Antibody Fv design against a gammaproteobacterial cytochrome c

The starting design is an antibody Fv that sits on the C-terminal part of cytochrome c from Gammaproteobacteria. All that is said here about structure and binding comes from computed predictions, not measurements.

Target: MTKVIRVLTFLLLSSATTTATANPEGEARYRQGVMKSVGGHMTAIGMIMRQGIHTDALKFHADAMASLAKQSKNIYPEGSDVSRSEALPAIWEQAKAFQKATQRFIDASEAFAEAAGSGDQRAVGQALRGLGGSCKGCHDDFRAES

Starting design: VH: EVQLVESGGGLVQPGKSLKLSCEASGFSDTLRGMHWVRQAPGRGLESVAYIKYDGSETKYADAVKGRFTVSRDNAKNLLFLQMNILKSEDTAMYYCARKYVYRYYWGQGTMVTVSS VL: DIQMTQSPSSLPASLGDRVTINCQASQDVFISLNWYQQKPGKAPKLLIYYANDLLDGVPSRFSGSGSGRDSSFTISSLESEDIGSYYCQQKFSSPFTFGPGTKLEIK

Folding the sequences together gives this model.
Amino acid sequence: MTKVIRVLTFLLLSSATTTATANPEGEARYRQGVMKSVGGHMTAIGMIMRQGIHTDALKFHADAMASLAKQSKNIYPEGSDVSRSEALPAIWEQAKAFQKATQRFIDASEAFAEAAGSGDQRAVGQALRGLGGSCKGCHDDFRAES
Amino acid sequence: EVQLVESGGGLVQPGKSLKLSCEASGFSDTLRGMHWVRQAPGRGLESVAYIKYDGSETKYADAVKGRFTVSRDNAKNLLFLQMNILKSEDTAMYYCARKYVYRYYWGQGTMVTVSS
Amino acid sequence: DIQMTQSPSSLPASLGDRVTINCQASQDVFISLNWYQQKPGKAPKLLIYYANDLLDGVPSRFSGSGSGRDSSFTISSLESEDIGSYYCQQKFSSPFTFGPGTKLEIK
């Protein structure tokens, strides 16, 4: 197991370096995985806030959101707009506008993580609305309608 | 060099019908909803109709519900507005519009005049 | 549908004045708000998107501010070419509704 993992890791690193620059389907699937993780944390945060359950975990989910939000700048390489992708061509055609939208998402997630650590429930609620608005704004402009 | 070009406007008597068309070109996809917006002379802008990218959802202003029908043909890049039972209040410039990122792209409009 | 209001409905002003137009939404639209200028006989022209972002090529005397339910549009020093009608539009939820407009006139 350990020796096989080391050999596979070495070969996978070699293959990943070469394949990652030419793997548009893999990039699209990775992006979907990151966005599903964001969605899962938003769902958990919603239940914590509405139902008052697992309130001790709010900071964990908020920090995870901030970390995942930072990935949003790195999951849209050129050439990854494959046929099954929900990402619109505008992401690459209007890169400056997309960069502004992702920066708004990053900033809102960090504000929410700060509020979650403060103990101020009004600040938490306000920051959560800002985070939700940033997610919707980016999806409205750069994601196919569902 | 995106373009939206409306056509089909004209002078029509109350109670009659018109069908407006809009041809969209230069957009990189058909994955956006499309809109009809009108402006009566000397008046503000009014959303008239909306249709989702796949045609599965439509919305209408209250003033036109039951009289107007929006439809689209994505293979031909066409948007339509079927206007039935026209009233003098429907006199307006009719614009076709489509969102692209933060912008609302507009055609030049087609004038509909409902007068006896 | 989200209802939009604007004030004032008519704004007489002199060249060089600072003018401000206010916009209110019936619910929180965050920063999903556009400002348009319309000249008579022309389609509306986008000036500002996401409440305060100037479209490239729009003069810096135009600005927007606000979020949530309340936003404003400002011309820092009115020029003769700025005469026309101004509209806010929410882009938070379809249908993307407009304010009733503000007619900016030379006094």

Numbering is sequential along each chain, and residues without a chain name belong to the target. The heavy chain covers L88 to A97 and the end of the target, D140 to S146. The light chain meets the basic helical residues K100, R104, R129 and K136, and both chains touch D141. Each round mutates the best design so far, called the reference.

Round 1 combines heavy-chain L31D with light-chain F30N/Y50F, and predicted affinity falls. The model cannot place the variant reliably. In the reference, heavy-chain L31 rests on L88, light-chain F30 covers R129, G130 and G133, and light-chain Y50 hydrogen-bonds to D141 and the G137 backbone. Making two hydrophobic contacts polar and removing that hydroxyl could each contribute.

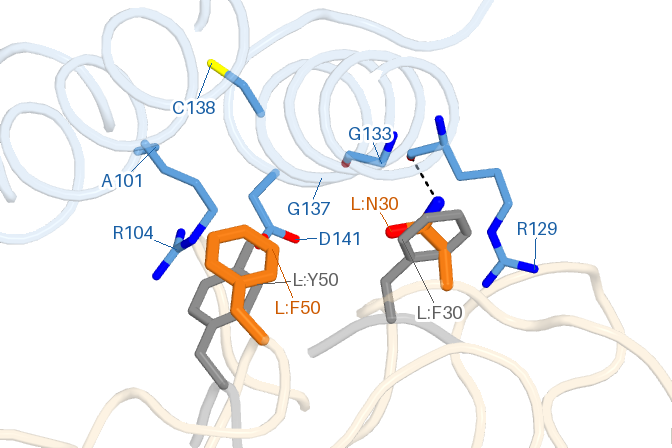
Light-chain Y50F and F30N near target R104, R129, G133, G137 and D141, with old side chains gray, new ones orange and target residues blue. Throughout, dashed lines are the polar contacts of just the one model drawn; a bond that most other predictions lack is treated as absent in the text.

Round 2 tries heavy-chain G33R with light-chain Y50P/D53Q. Predicted affinity is lower, and the binding position is uncertain. Heavy-chain G33 bonds to E145 through its backbone, where arginine may not fit. Proline cannot supply the tyrosine's hydrogen bonds, and glutamine lacks the charge that pairs light-chain D53 with K100 and R104.

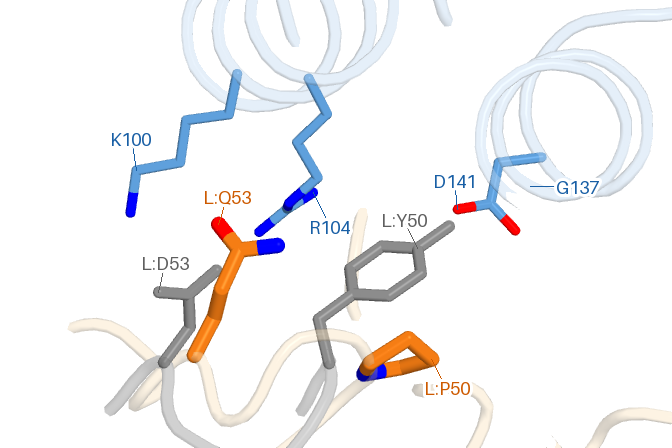
Light-chain Y50P/D53Q laid onto the reference pose, near target K100, R104, G137 and D141.

With heavy-chain R32K/Y53H and light-chain F30I in round 3, predicted affinity rises. Heavy-chain K32 hydrogen-bonds to the backbone of D140 and R143, where arginine reached D140 and D141. Heavy-chain H53 forms hydrogen bonds with E145, which tyrosine only leaned against. Light-chain I30 keeps just the G133 contact, but nearby light-chain D28 gains a salt bridge to R129. Heavy-chain L31 also gains an A144 contact and a backbone bond to E145. A better hold on the target's tail may explain the gain, and all three mutations enter the reference.

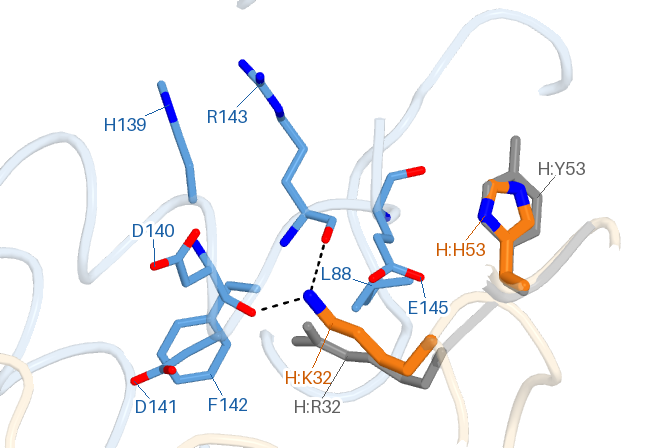
Heavy-chain R32K/Y53H beside target D140, D141, R143 and E145.

Round 4 makes heavy-chain K32R/K52L/V101N, and predicted affinity falls sharply, with no dependable docking. Leucine cannot reproduce the side-chain bond from heavy-chain K52 to the S146 backbone. Asparagine puts a polar group where heavy-chain V101 nestles against Q94, D141 and F142. These seem likelier causes than the arginine, which the starting design accommodates.

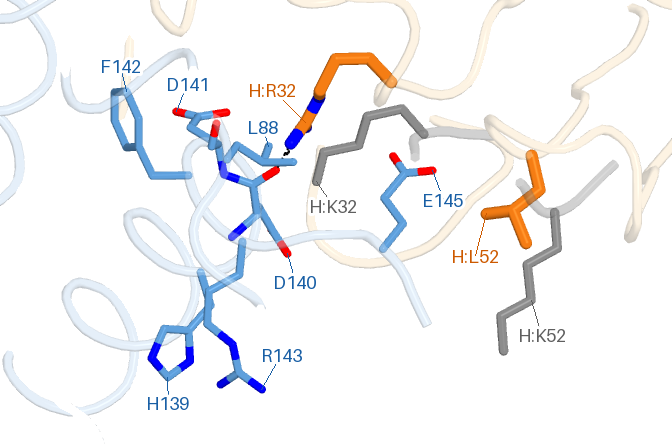
Heavy-chain K32R/K52L near target D140, R143 and E145.

Round 5 pairs heavy-chain Y50N/Y100A with light-chain F92L. Predicted affinity is much lower, and the complex is poorly defined. Three aromatic residues go at once: heavy-chain Y50 bonds to E145, heavy-chain Y100 lies on A90 and Q94 while bonding to E93, and light-chain F92 lies along K136. The smaller replacements probably cannot cover the same ground.

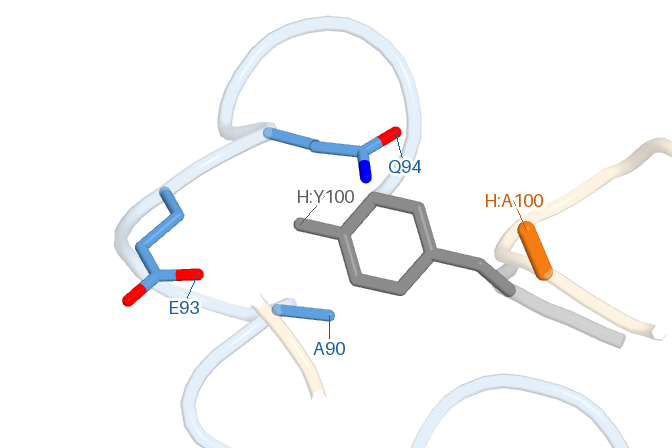
Heavy-chain Y100A beside target A90, E93 and Q94.

In round 6, heavy-chain Y100R and light-chain D53N/F92Y leave predicted affinity far lower. No trustworthy arrangement emerges. Arginine could in principle pair with E93, but may replace the ring on A90 and Q94 poorly. The light chain also gives up its charge opposite K100 and R104 and adds a hydroxyl near K136.

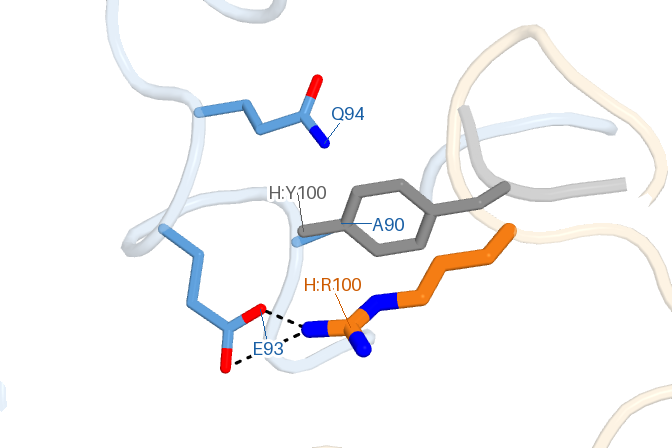
Heavy-chain Y100R with target A90, E93 and Q94.

Round 7 introduces heavy-chain D29I and light-chain I30S/Y50N, and predicted affinity is lower. The new contacts cannot be read with confidence. Heavy-chain D29 only grazes L88 and P89, so the light chain may matter more. Serine offers G133 less surface, and asparagine is probably too short to reach both G137 and D141.

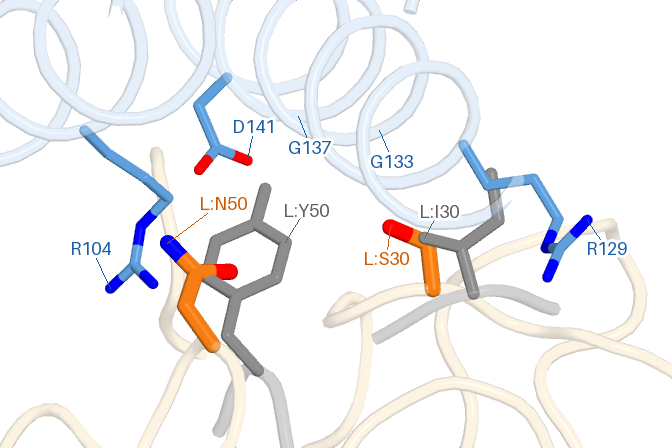
Light-chain I30S/Y50N near target R104, G133, G137 and D141.

For heavy-chain L31F/Y102V with light-chain D53K in round 8, predicted affinity falls steeply and the placement is unresolved. Lysine would face K100 and R104, so repulsion is plausible. Phenylalanine may also crowd L88 and A144, while valine removes the ring that rests on A97.

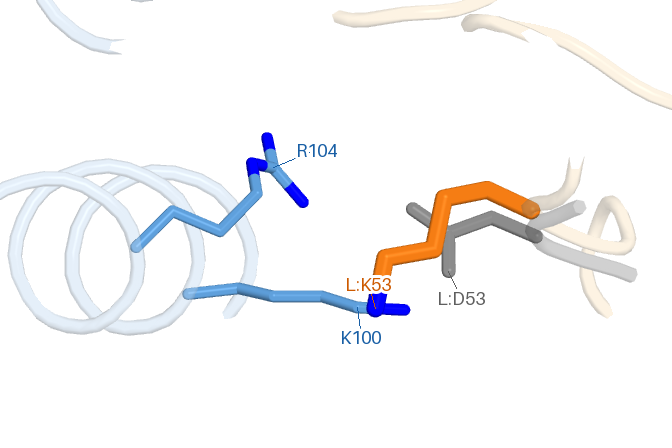
Light-chain D53K overlaid on the reference pose, beside target K100 and R104.

Round 9 tests heavy-chain D29P/G33E/Y100N. Predicted affinity is far lower, without a convincing model of the complex. Glutamate brings bulk and a like charge toward E145, asparagine removes the ring from A90 and Q94, and proline may distort the first heavy-chain loop.

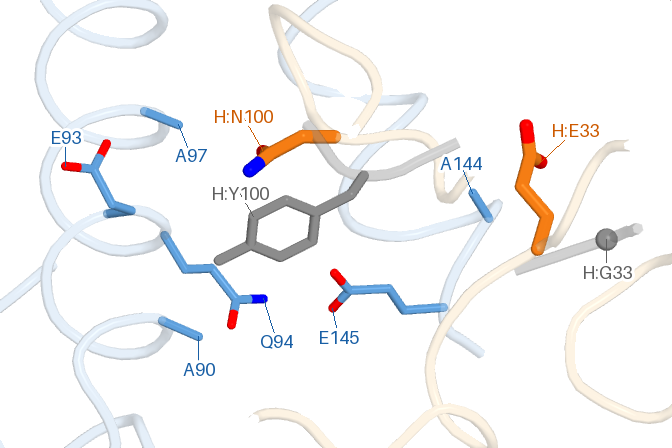
Heavy-chain Y100N and G33E near target A90, E93, Q94 and E145.

Round 10 makes light-chain Y49S/Y50N/F92I, and predicted affinity falls a long way. The Fv has no well-supported position. Light-chain Y49 merely brushes K100, so losing the rings that meet R104, G137, D141 and K136 is the more obvious cost.

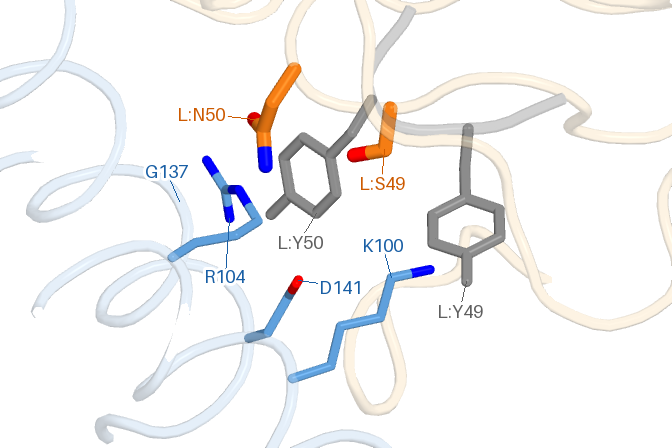
Light-chain Y49S/Y50N near target K100, R104, G137 and D141.

With heavy-chain S28Y/D29F in round 11, predicted affinity is much lower and the docking is doubtful. Heavy-chain S28 tucks against P89 and hydrogen-bonds to E93, while its neighbour skims L88 and P89. Two large rings may not fit this edge.

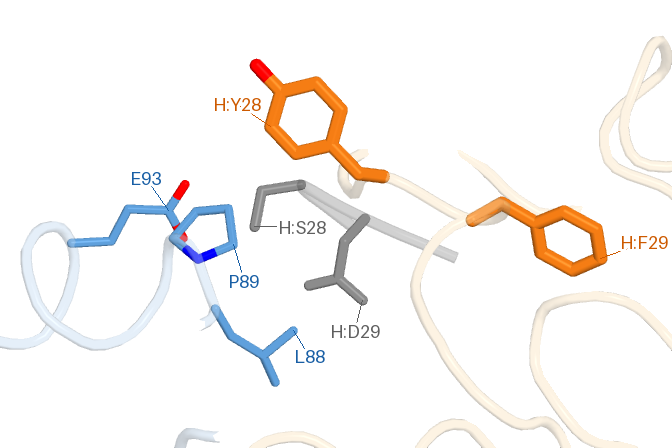
Heavy-chain S28Y/D29F superposed on the reference pose, by target L88, P89 and E93.

Round 12 tries heavy-chain L31R/K99R, and predicted affinity is higher. Heavy-chain R31 keeps leucine's contacts with L88, A144 and E145 and adds a hydrogen bond to the S85 backbone. Its long aliphatic stem seems to stand in for leucine while the polar tip reaches further. Heavy-chain R99 retains the D141 salt bridge and now rests against D140 instead of bonding to its backbone. Both are carried forward, though their shares of the gain are unknown.

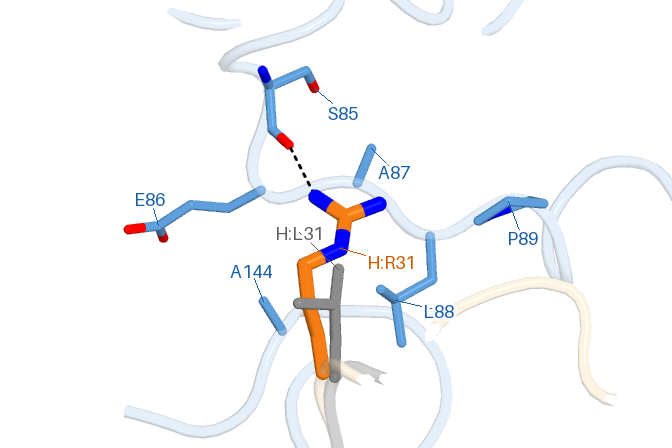
Heavy-chain L31R beside target S85, L88 and A144.

Round 13 brings light-chain I31D/K91T/F92Y, and predicted affinity falls. The backbone bond to K136 shifts from light-chain position 92 to T91, whose lysine predecessor hardly touched D140. Light-chain D31 only grazes G133, where isoleucine had no stable contact. Heavy-chain K32 gains contacts with H139, D141 and E145, but packing is lost between heavy-chain R99 and D140, heavy-chain V101 and D141, and light-chain I30 and G133. The Fv may be seated less snugly.

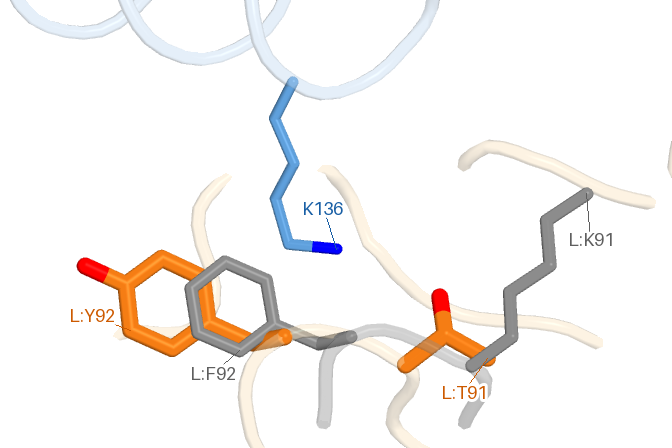
Light-chain K91T/F92Y beside target K136.

In round 14, heavy-chain T30N joins light-chain I31D/D53N, and predicted affinity rises. This time light-chain D31 forms a salt bridge with R104. Light-chain N53 exchanges its two salt bridges for a hydrogen bond to K100, so each basic residue has its own partner, which may be the benefit. Heavy-chain position 30 has no lasting contact before or after, and heavy-chain Y102 leaves A97. Both light-chain mutations appeared separately in poorer variants, so their value seems to depend on context. All three enter the reference.

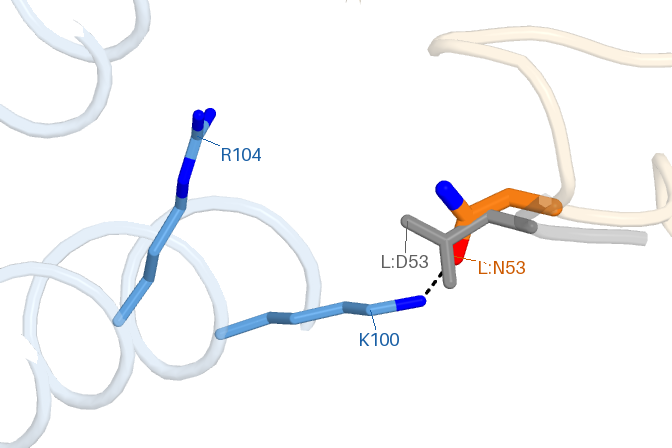
Light-chain D53N beside target K100 and R104.

Round 15 combines heavy-chain R99Y with light-chain F92G. Predicted affinity is far lower, and the model settles on no reliable complex. Tyrosine cannot form the salt bridge to D141, and glycine leaves no side chain to cover K136.

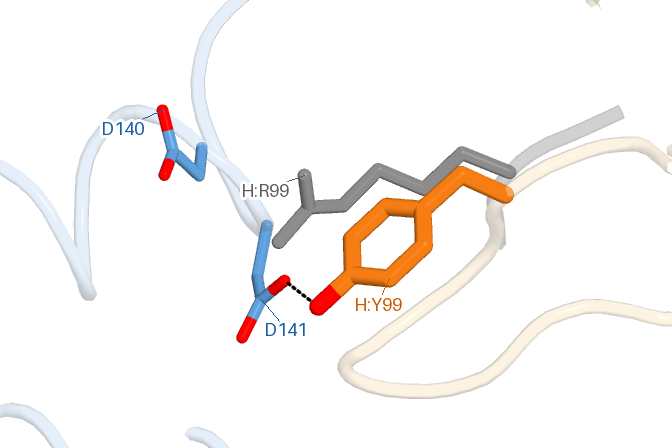
Heavy-chain R99Y beside target D140 and D141.

With heavy-chain Y100W and light-chain D31Q/N53D in round 16, predicted affinity falls sharply. Tryptophan keeps the Q94 contact but loses A90 and the E93 hydrogen bond. Light-chain Q31 makes no steady contact, and light-chain D53 takes over R104 while releasing K100. Heavy-chain H53 gains a bond to E145 and heavy-chain Y102 returns to A97, but heavy-chain D29 and K32 leave P89 and L88. The losses apparently outweigh the gains.

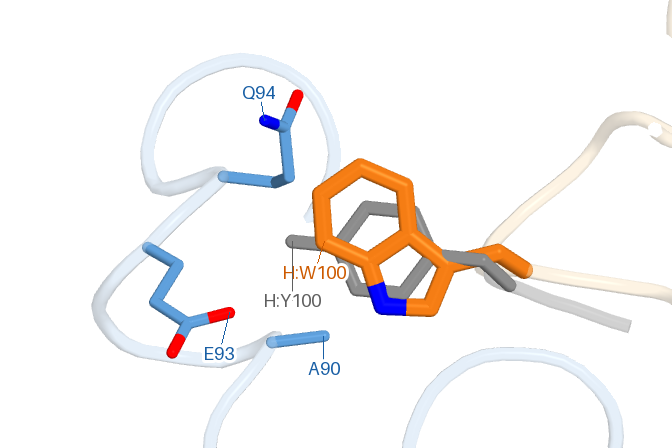
Heavy-chain Y100W with target A90, E93 and Q94.

Round 17 makes heavy-chain R31I/G33L, and predicted affinity is much lower, with the fit left uncertain. Isoleucine has no polar tip to bond with S85, and leucine may obstruct the close backbone approach to E145.

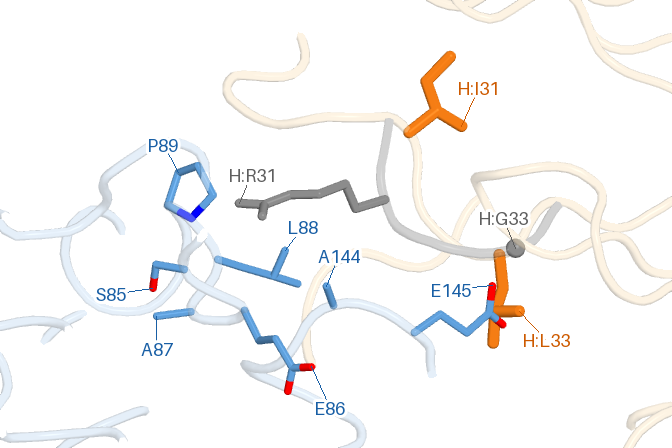
Heavy-chain R31I/G33L placed on the reference pose, near target S85, L88, A144 and E145.

The best design is the one from round 14, carrying heavy-chain T30N/L31R/R32K/Y53H/K99R and light-chain F30I/I31D/D53N. Its predicted affinity is far higher than that of the start, and confidence in its modelled interface is moderate.

Final design: VH: EVQLVESGGGLVQPGKSLKLSCEASGFSDNRKGMHWVRQAPGRGLESVAYIKHDGSETKYADAVKGRFTVSRDNAKNLLFLQMNILKSEDTAMYYCARRYVYRYYWGQGTMVTVSS VL: DIQMTQSPSSLPASLGDRVTINCQASQDVIDSLNWYQQKPGKAPKLLIYYANNLLDGVPSRFSGSGSGRDSSFTISSLESEDIGSYYCQQKFSSPFTFGPGTKLEIK

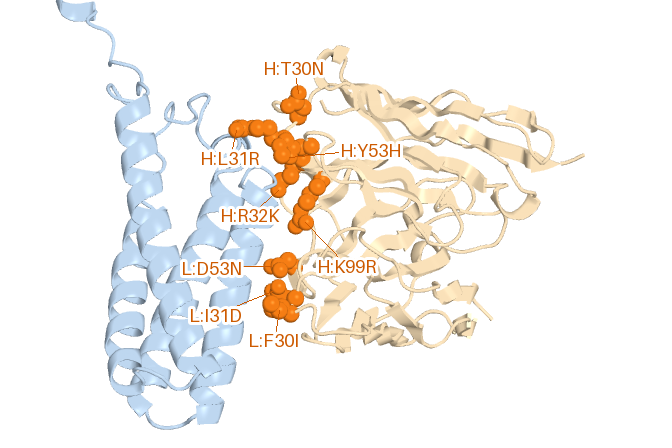
The whole final complex, with the target pale blue, the binder pale orange and side chains that differ from the start as orange spheres.

Every round changes several residues, so single-position preferences are inferences. Against the target's acidic end and the loop at S85 to L88, the predictions favor long basic side chains: heavy-chain R31, K32 and K52 for backbone hydrogen bonds, and R99 for D141. They favor heavy-chain Y50 and H53 around E145, with glycine at heavy-chain position 33. On the basic face, they favor light-chain D28 for R129, D31 for R104 and neutral N53 for K100.

Three aromatic residues appear worth keeping, since every variant replacing one has lower predicted affinity: heavy-chain Y100 at A90, E93 and Q94, light-chain Y50 at G137 and D141, and light-chain F92 at K136. Compact heavy-chain S28 and V101 and light-chain I30 complete the packing. The predictions argue against bulk at heavy-chain positions 28, 29 and 33, loss of the positive charge facing D141, and a positive charge facing K100 and R104.